# Swapping residues in a nanobody against an HrcA DNA-binding domain

The target is a winged helix-turn-helix transcription repressor HrcA DNA-binding domain-containing protein from Vulcanisaeta.

Target sequence: MESSYDSRIRSIMQALHSLAAIDRERAIKLEDLARIVGMGVDDVKNVINKLKTLGYVNVTNDSVHLTSTAIIKLSSIYC

Starting nanobody, numbered sequentially along the chain: EVKLVESGGGLVQPGGSLRLSCAASGSLLDLLSMGWYRQTPGKQRDLVADINIIGETNYGDSVKGRFTISRDNTKNTVYLQMNSLKPEDTAVYYCYGSDFGSRGYWGQGTQVTVSS

Computed backbone of the complex, before any changes:
Amino acid sequence: MESSYDSRIRSIMQALHSLAAIDRERAIKLEDLARIVGMGVDDVKNVINKLKTLGYVNVTNDSVHLTSTAIIKLSSIYC
Amino acid sequence: EVKLVESGGGLVQPGGSLRLSCAASGSLLDLLSMGWYRQTPGKQRDLVADINIIGETNYGDSVKGRFTISRDNTKNTVYLQMNSLKPEDTAVYYCYGSDFGSRGYWGQGTQVTVSS
């Protein structure tokens, strides 16, 4: 059973993976990501900043993409 | 395959403390959520506490203020510090984890007994 906290994190990671946001050239603007996952921009920024600290995403110019570590971890789950 | 391995259960006097540990192994993945449920005979498993990968926590009402959950993401391990234990806390405590694909994993359970 999934908490609403967990579903937000899962939705963000699933969206980045599905959109192939795998490097800076394919990075998704945070405003666009928020729209795609149905979250407020500030909520997305908060989650993304913590995921950045954990090494799952990189943030550049208000855009976000998955790190190599996250791509490897998610491929074993979502493939 | 993910395995959850609990440790730290046992017998303790009322007012005492125990620290439970649960390590996920057999996977290269971080679990999105890890935590603890407990069960007494004839009842459903009840949430004790959980914590997700970004540190957000949830506690069952009966343990708030007495139990503290924490997580070491580098080791895929969750800890439950149980203070001010009461006889009502006597139960089998099950570690639980959920991955980014919403698959759930359960440990074998560890007995906690609070008795004078």

All structures and binding effects here are computed rather than measured, so they may be mistaken.

## The CDR1 and CDR3 loops

Do L29->I, G101->F, S102->R and R103->G push the nanobody's predicted affinity up or down?

Down, so the starting design remains the template, the best so far on which each round builds. F101 settles against the target's Q14, L74, I77 and Y78, but R102 loses serine's hydrogen bonds to target E2 and R10, and I29 gives up target K73. Binder S33 and E56 also lose polar contacts, and the added packing apparently cannot compensate.

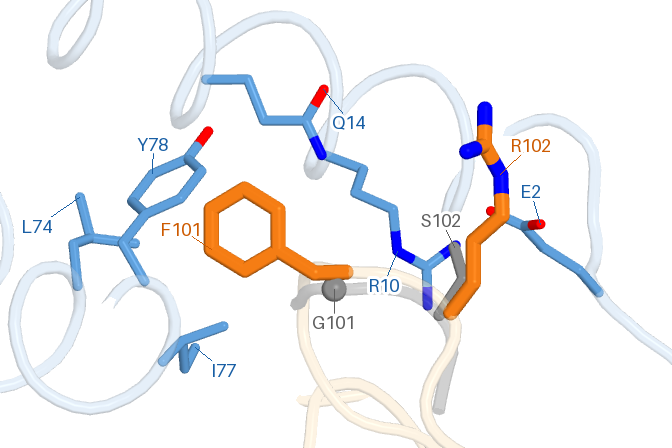
G101->F and S102->R near target E2, R10, L74 and Y78, with old side chains gray, new ones orange and target residues blue. Dashes in these pictures mark polar contacts in a single prediction; the discussion ignores those that don't recur across predictions.

Is modelled binding diminished in the variant with L28->Y, L32->G, F100->L and G101->S?

Yes, greatly, and the binder shifts position. Y28 gains packing on the target's K73, S76 and I77, and L100 still reaches M13 and L74. G32, however, has no side chain to replace leucine's contact with target D6, I9 and R10, which is one plausible cost.

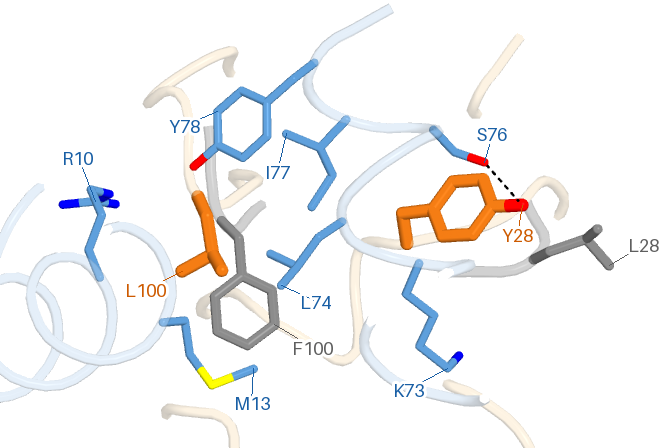
F100->L and L28->Y with target R10, M13, K73, L74 and I77.

## CDR2 and the neighboring loops

Would E56->G tend to improve or spoil predicted binding?

It tends to spoil it. The binder's glutamate lies against target Y5 and forms a salt bridge with R8, while glycine does neither. Binder S33 also loses its hydrogen bond to target D6, so the cost may be spread over several contacts.

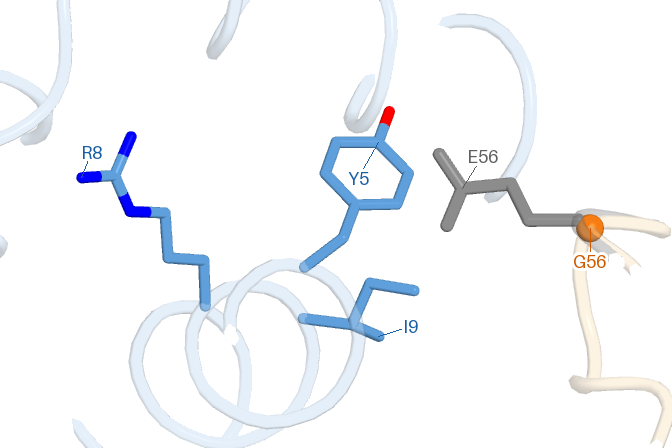
E56->G beside target Y5, R8 and I9.

Which way does N52->H move the expected affinity?

Sharply down, with no reliable bound structure. The binder's asparagine hydrogen-bonds to target D6 and rests on I9. Histidine can also donate a hydrogen bond, but its ring probably fits this spot poorly.

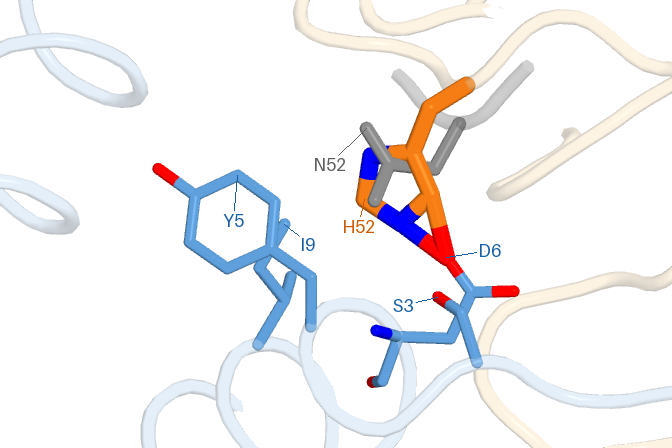
N52->H among target S3, Y5, D6 and I9.

Do L28->R, D30->G, L32->H and T57->I diminish computed binding?

Yes, severely, and the binder finds no convincing placement. The swaps remove D30, which hydrogen-bonds to target Y56 and pairs with K73, and put a polar ring where L32 covers target I9. Either could matter, but neither is isolated.

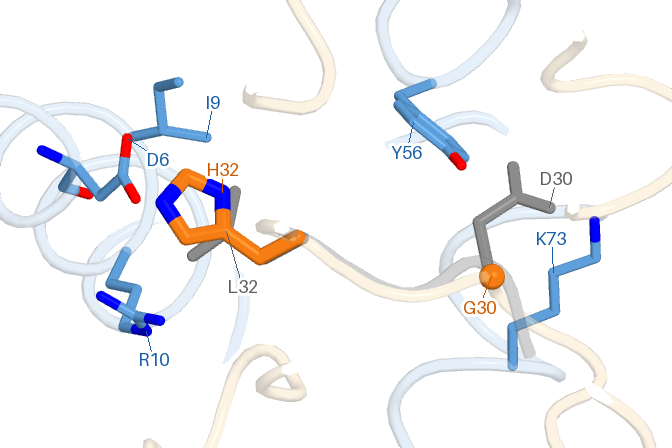
L32->H and D30->G with target D6, I9, R10, Y56 and K73.

Are L28->M, L29->S, N52->Y and F100->Y predicted to improve binding or spoil it?

They spoil it badly, leaving the complex uncertain. A ring again replaces the binder's N52, the partner of target D6. Y100 also brings a hydroxyl toward the target's nonpolar M13, L74 and I77, where it may lack a partner.

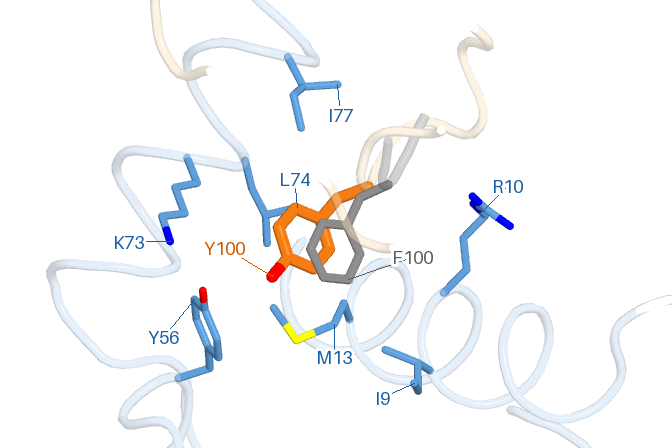
F100->Y near target M13, Y56, L74 and I77.

Does modelled affinity rise or fall with S33->M, I53->L, I54->P and G101->D?

It falls steeply, and no dependable pose emerges. In the template, S33 hydrogen-bonds to target D6, I53 lies on target L54 and Y56, and I54 on target I9 and K50. Proline may distort CDR2, though any of these swaps could contribute.

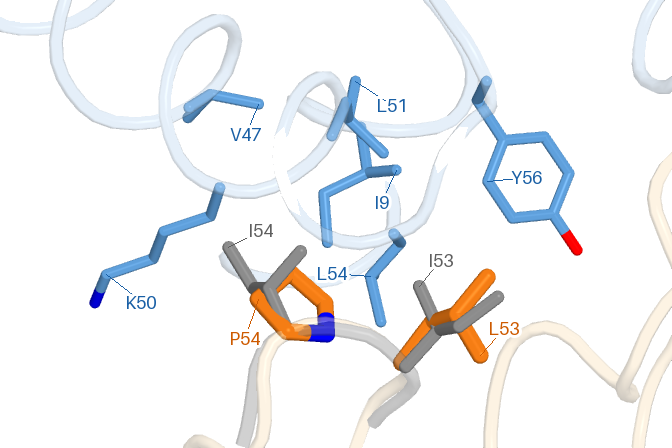
I54->P and I53->L laid onto the template's pose, near target I9, K50, L54 and Y56.

Is predicted binding weakened by L29->D, D30->Y, N52->S and R103->Y?

Yes, by a wide margin. D29 takes over the salt bridge to target K73, while Y30 merely leans on that lysine. S52 loses the hydrogen bond to target D6, and Y103 makes no lasting contact. Moving the acid along CDR1 is apparently not enough to offset these changes.

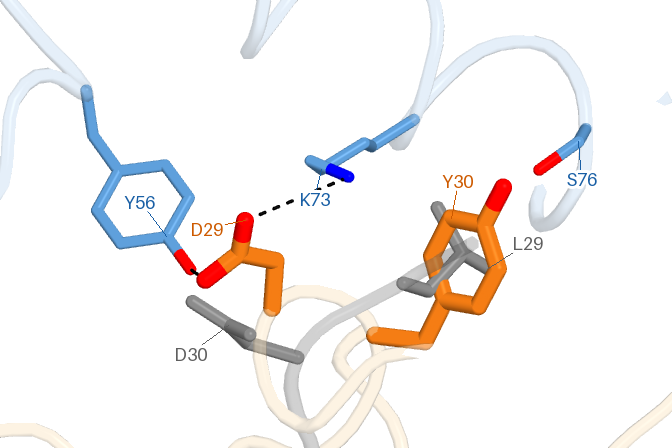
L29->D and D30->Y near target Y56, K73 and S76, with the old binder laid onto the new pose.

Should L29->S, I54->F, E56->V and N58->R be expected to help or harm binding?

They help, and this variant becomes the template. Where isoleucine reaches the target's I9 and K50, F54 also reaches Y5, V47, L51 and L54, a largely hydrophobic pocket suited to an aromatic ring. R58 adds a hydrogen bond to the backbone of target M1 and rests against S3. V56 keeps target Y5 but loses the R8 salt bridge, and S29 loses leucine's packing, so both contacts seem dispensable here. F54 and R58 are plausible sources of the gain, though neither is tested alone.

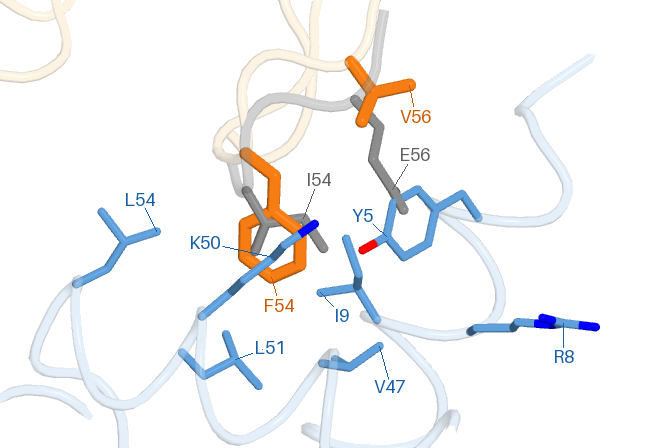
I54->F and E56->V with target Y5, R8, I9, V47, K50, L51 and L54.

## Around the target's D6 and R10

Does S102->G push predicted affinity up or down?

Neither, it seems, and the template stays. Binder positions 102 and 98 both lose hydrogen bonds to target R10, but the backbone of F100 regains one it lost in the previous round, which may balance the exchange.

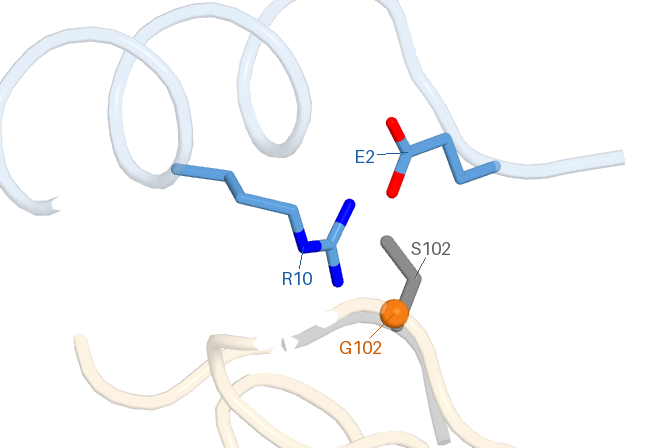
S102->G beside target E2 and R10.

Is computed binding diminished by S33->V?

No, it is enhanced, and V33 joins the template. The binder's serine, which lost its hydrogen bond when CDR2 changed, only grazes target D6. Valine packs against that residue, suggesting that filling the space is worth more than an idle hydroxyl.

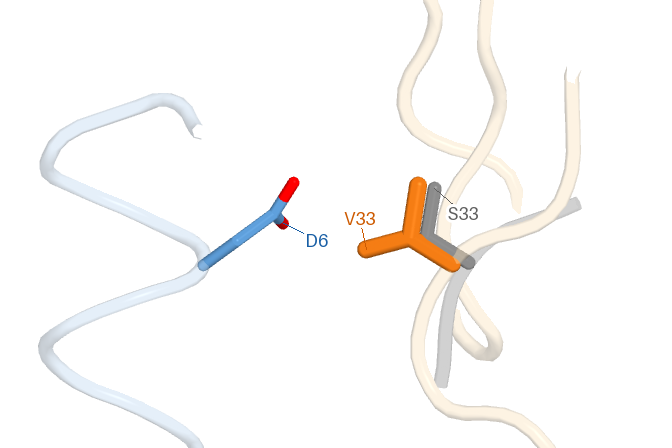
S33->V beside target D6.

## Across the binding loops

Do L28->K, F54->Y, R58->K and S98->Y tend to improve or spoil modelled binding?

They spoil it heavily, with no trustworthy complex. Y54 would bring a hydroxyl into the pocket lined by target I9, V47 and L51. The hydrogen bonds from R58 to target M1 and from S98 to target R10 are also at risk, so the cause stays open.

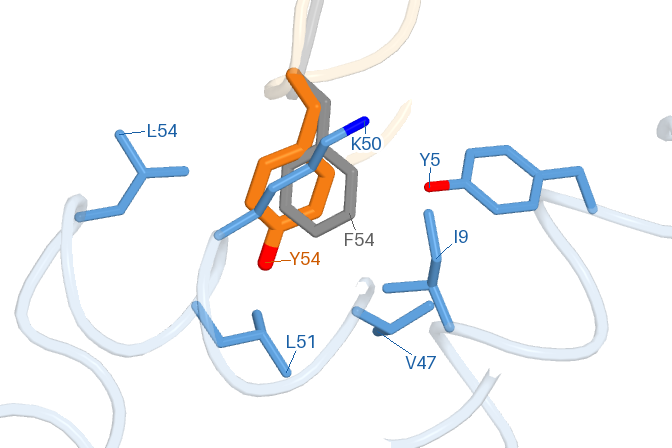
F54->Y laid onto the template's pose, among target Y5, I9, V47, K50, L51 and L54.

Where do S29->N, L32->R, R58->Y and F100->L take the expected affinity?

Far down, and the binder's position is unresolved. R32 puts a positive charge where leucine touches target R10, which may repel it. The variant also gives up the F100 ring on target M13, Y56 and L74, and the arginine that reaches target M1.

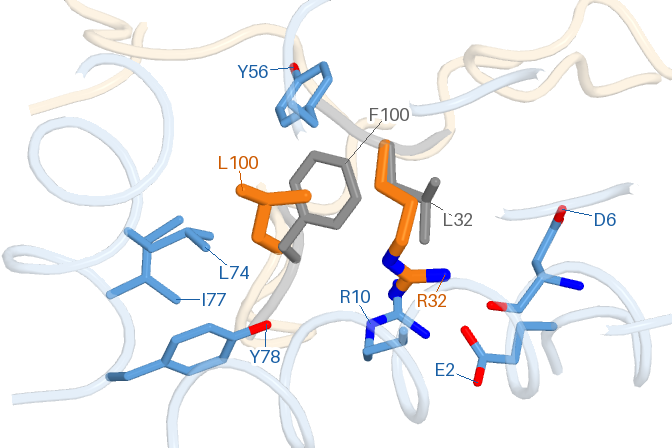
F100->L and L32->R laid onto the template's pose, near target D6, R10, Y56 and L74.

## Around the target's K73, S76 and I77

Does R103->F reduce predicted binding?

Yes, it does. The binder's arginine only brushes target S76 and I77, and phenylalanine makes no stable contact. So small a change in contacts does not explain the drop.

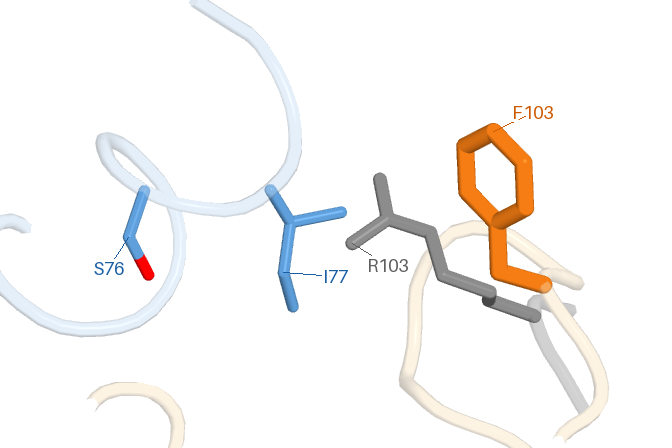
R103->F near target S76 and I77.

Is L28->P expected to improve or spoil binding?

It seems to do neither, and is not kept. Leucine scarcely meets target K73, whereas proline rests on S76. Binder S29, D30 and S98 each lose a contact, perhaps cancelling that gain.

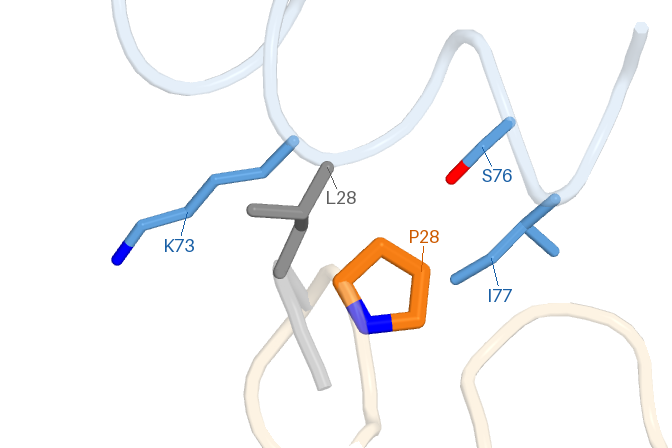
L28->P near target K73, S76 and I77.

Do L28->P, L31->F, Y96->K and S102->G together raise or lower modelled affinity?

They raise it, and all are carried forward. P28 only skims target K73 and S76, G102 gives up the hydrogen bond to target R10, and positions 31 and 96 have no persistent target contact before or after. The contacts do not explain the gain. Since P28 and G102 each changed little alone, F31, K96 or the combination may act through loop shape.

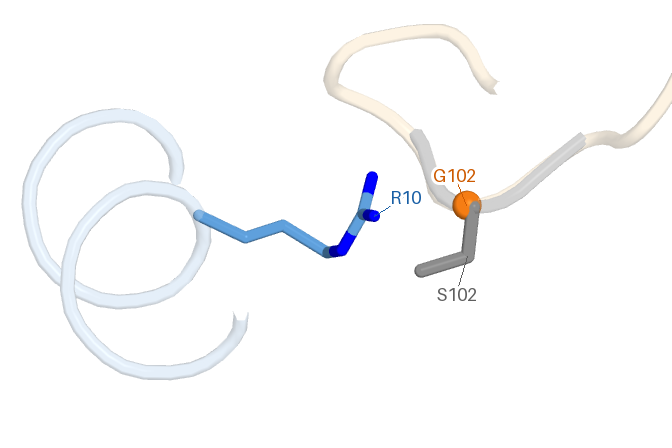
S102->G beside target R10.

Is predicted binding diminished in the D30->Y variant?

Yes, so the aspartate stays. Tyrosine lies against target K73 but replaces neither the salt bridge to it nor the hydrogen bond to target Y56. Binder S29 and I53 lose packing too. Charge pairing appears to suit this spot better than bulk.

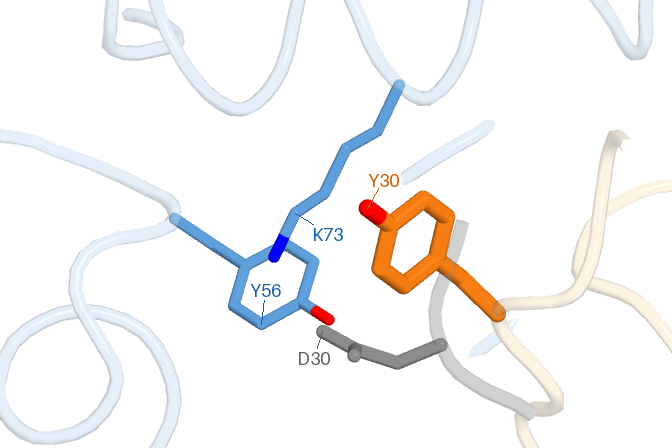
D30->Y with target Y56 and K73.

## What the target wants from a binder

The best design carries L28->P, L29->S, L31->F, S33->V, I54->F, E56->V, N58->R, Y96->K and S102->G. It is predicted to bind far better than the starting nanobody, with a confidently modelled interface.

Its sequence: EVKLVESGGGLVQPGGSLRLSCAASGSPSDFLVMGWYRQTPGKQRDLVADINIFGVTRYGDSVKGRFTISRDNTKNTVYLQMNSLKPEDTAVYYCKGSDFGGRGYWGQGTQVTVSS

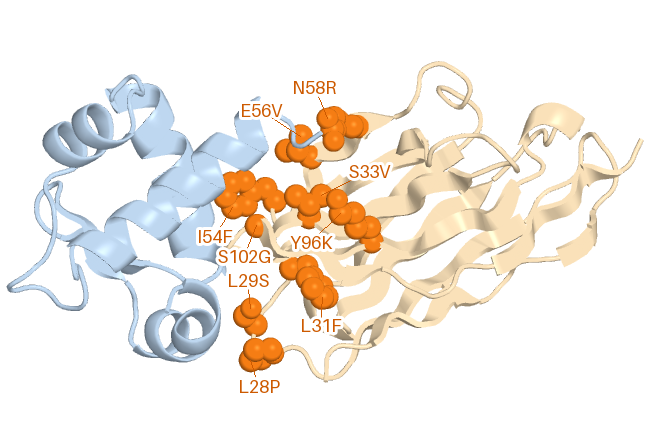
The whole complex, with the target pale blue, the binder pale orange and side chains that differ from the start as orange spheres.

The predictions favor two aromatic anchors on the binder: F54 in the pocket of target Y5, I9, V47, K50, L51 and L54, and F100 on target M13, Y56 and L74. Aliphatic side chains support them, with L32 on target I9 and R10, V33 on target D6, and I53 on target L54 and Y56. Of these positions, only 33 is tested alone.

The favored polar contacts are an acid at binder position 30 for target K73 and Y56, a compact asparagine at 52 for target D6, and an arginine at 58 for the backbone of target M1. The backbone of binder D99 and F100 hydrogen-bonds to target R10, and that of F100 also to Y78.

Single swaps argue against a ring at binder positions 30, 52 or 103, and against glycine at 56. With less certainty, since they come in groups, the predictions also disfavor tyrosine at either anchor, leucine at 100, proline at 54, and glycine or a polar side chain at 32.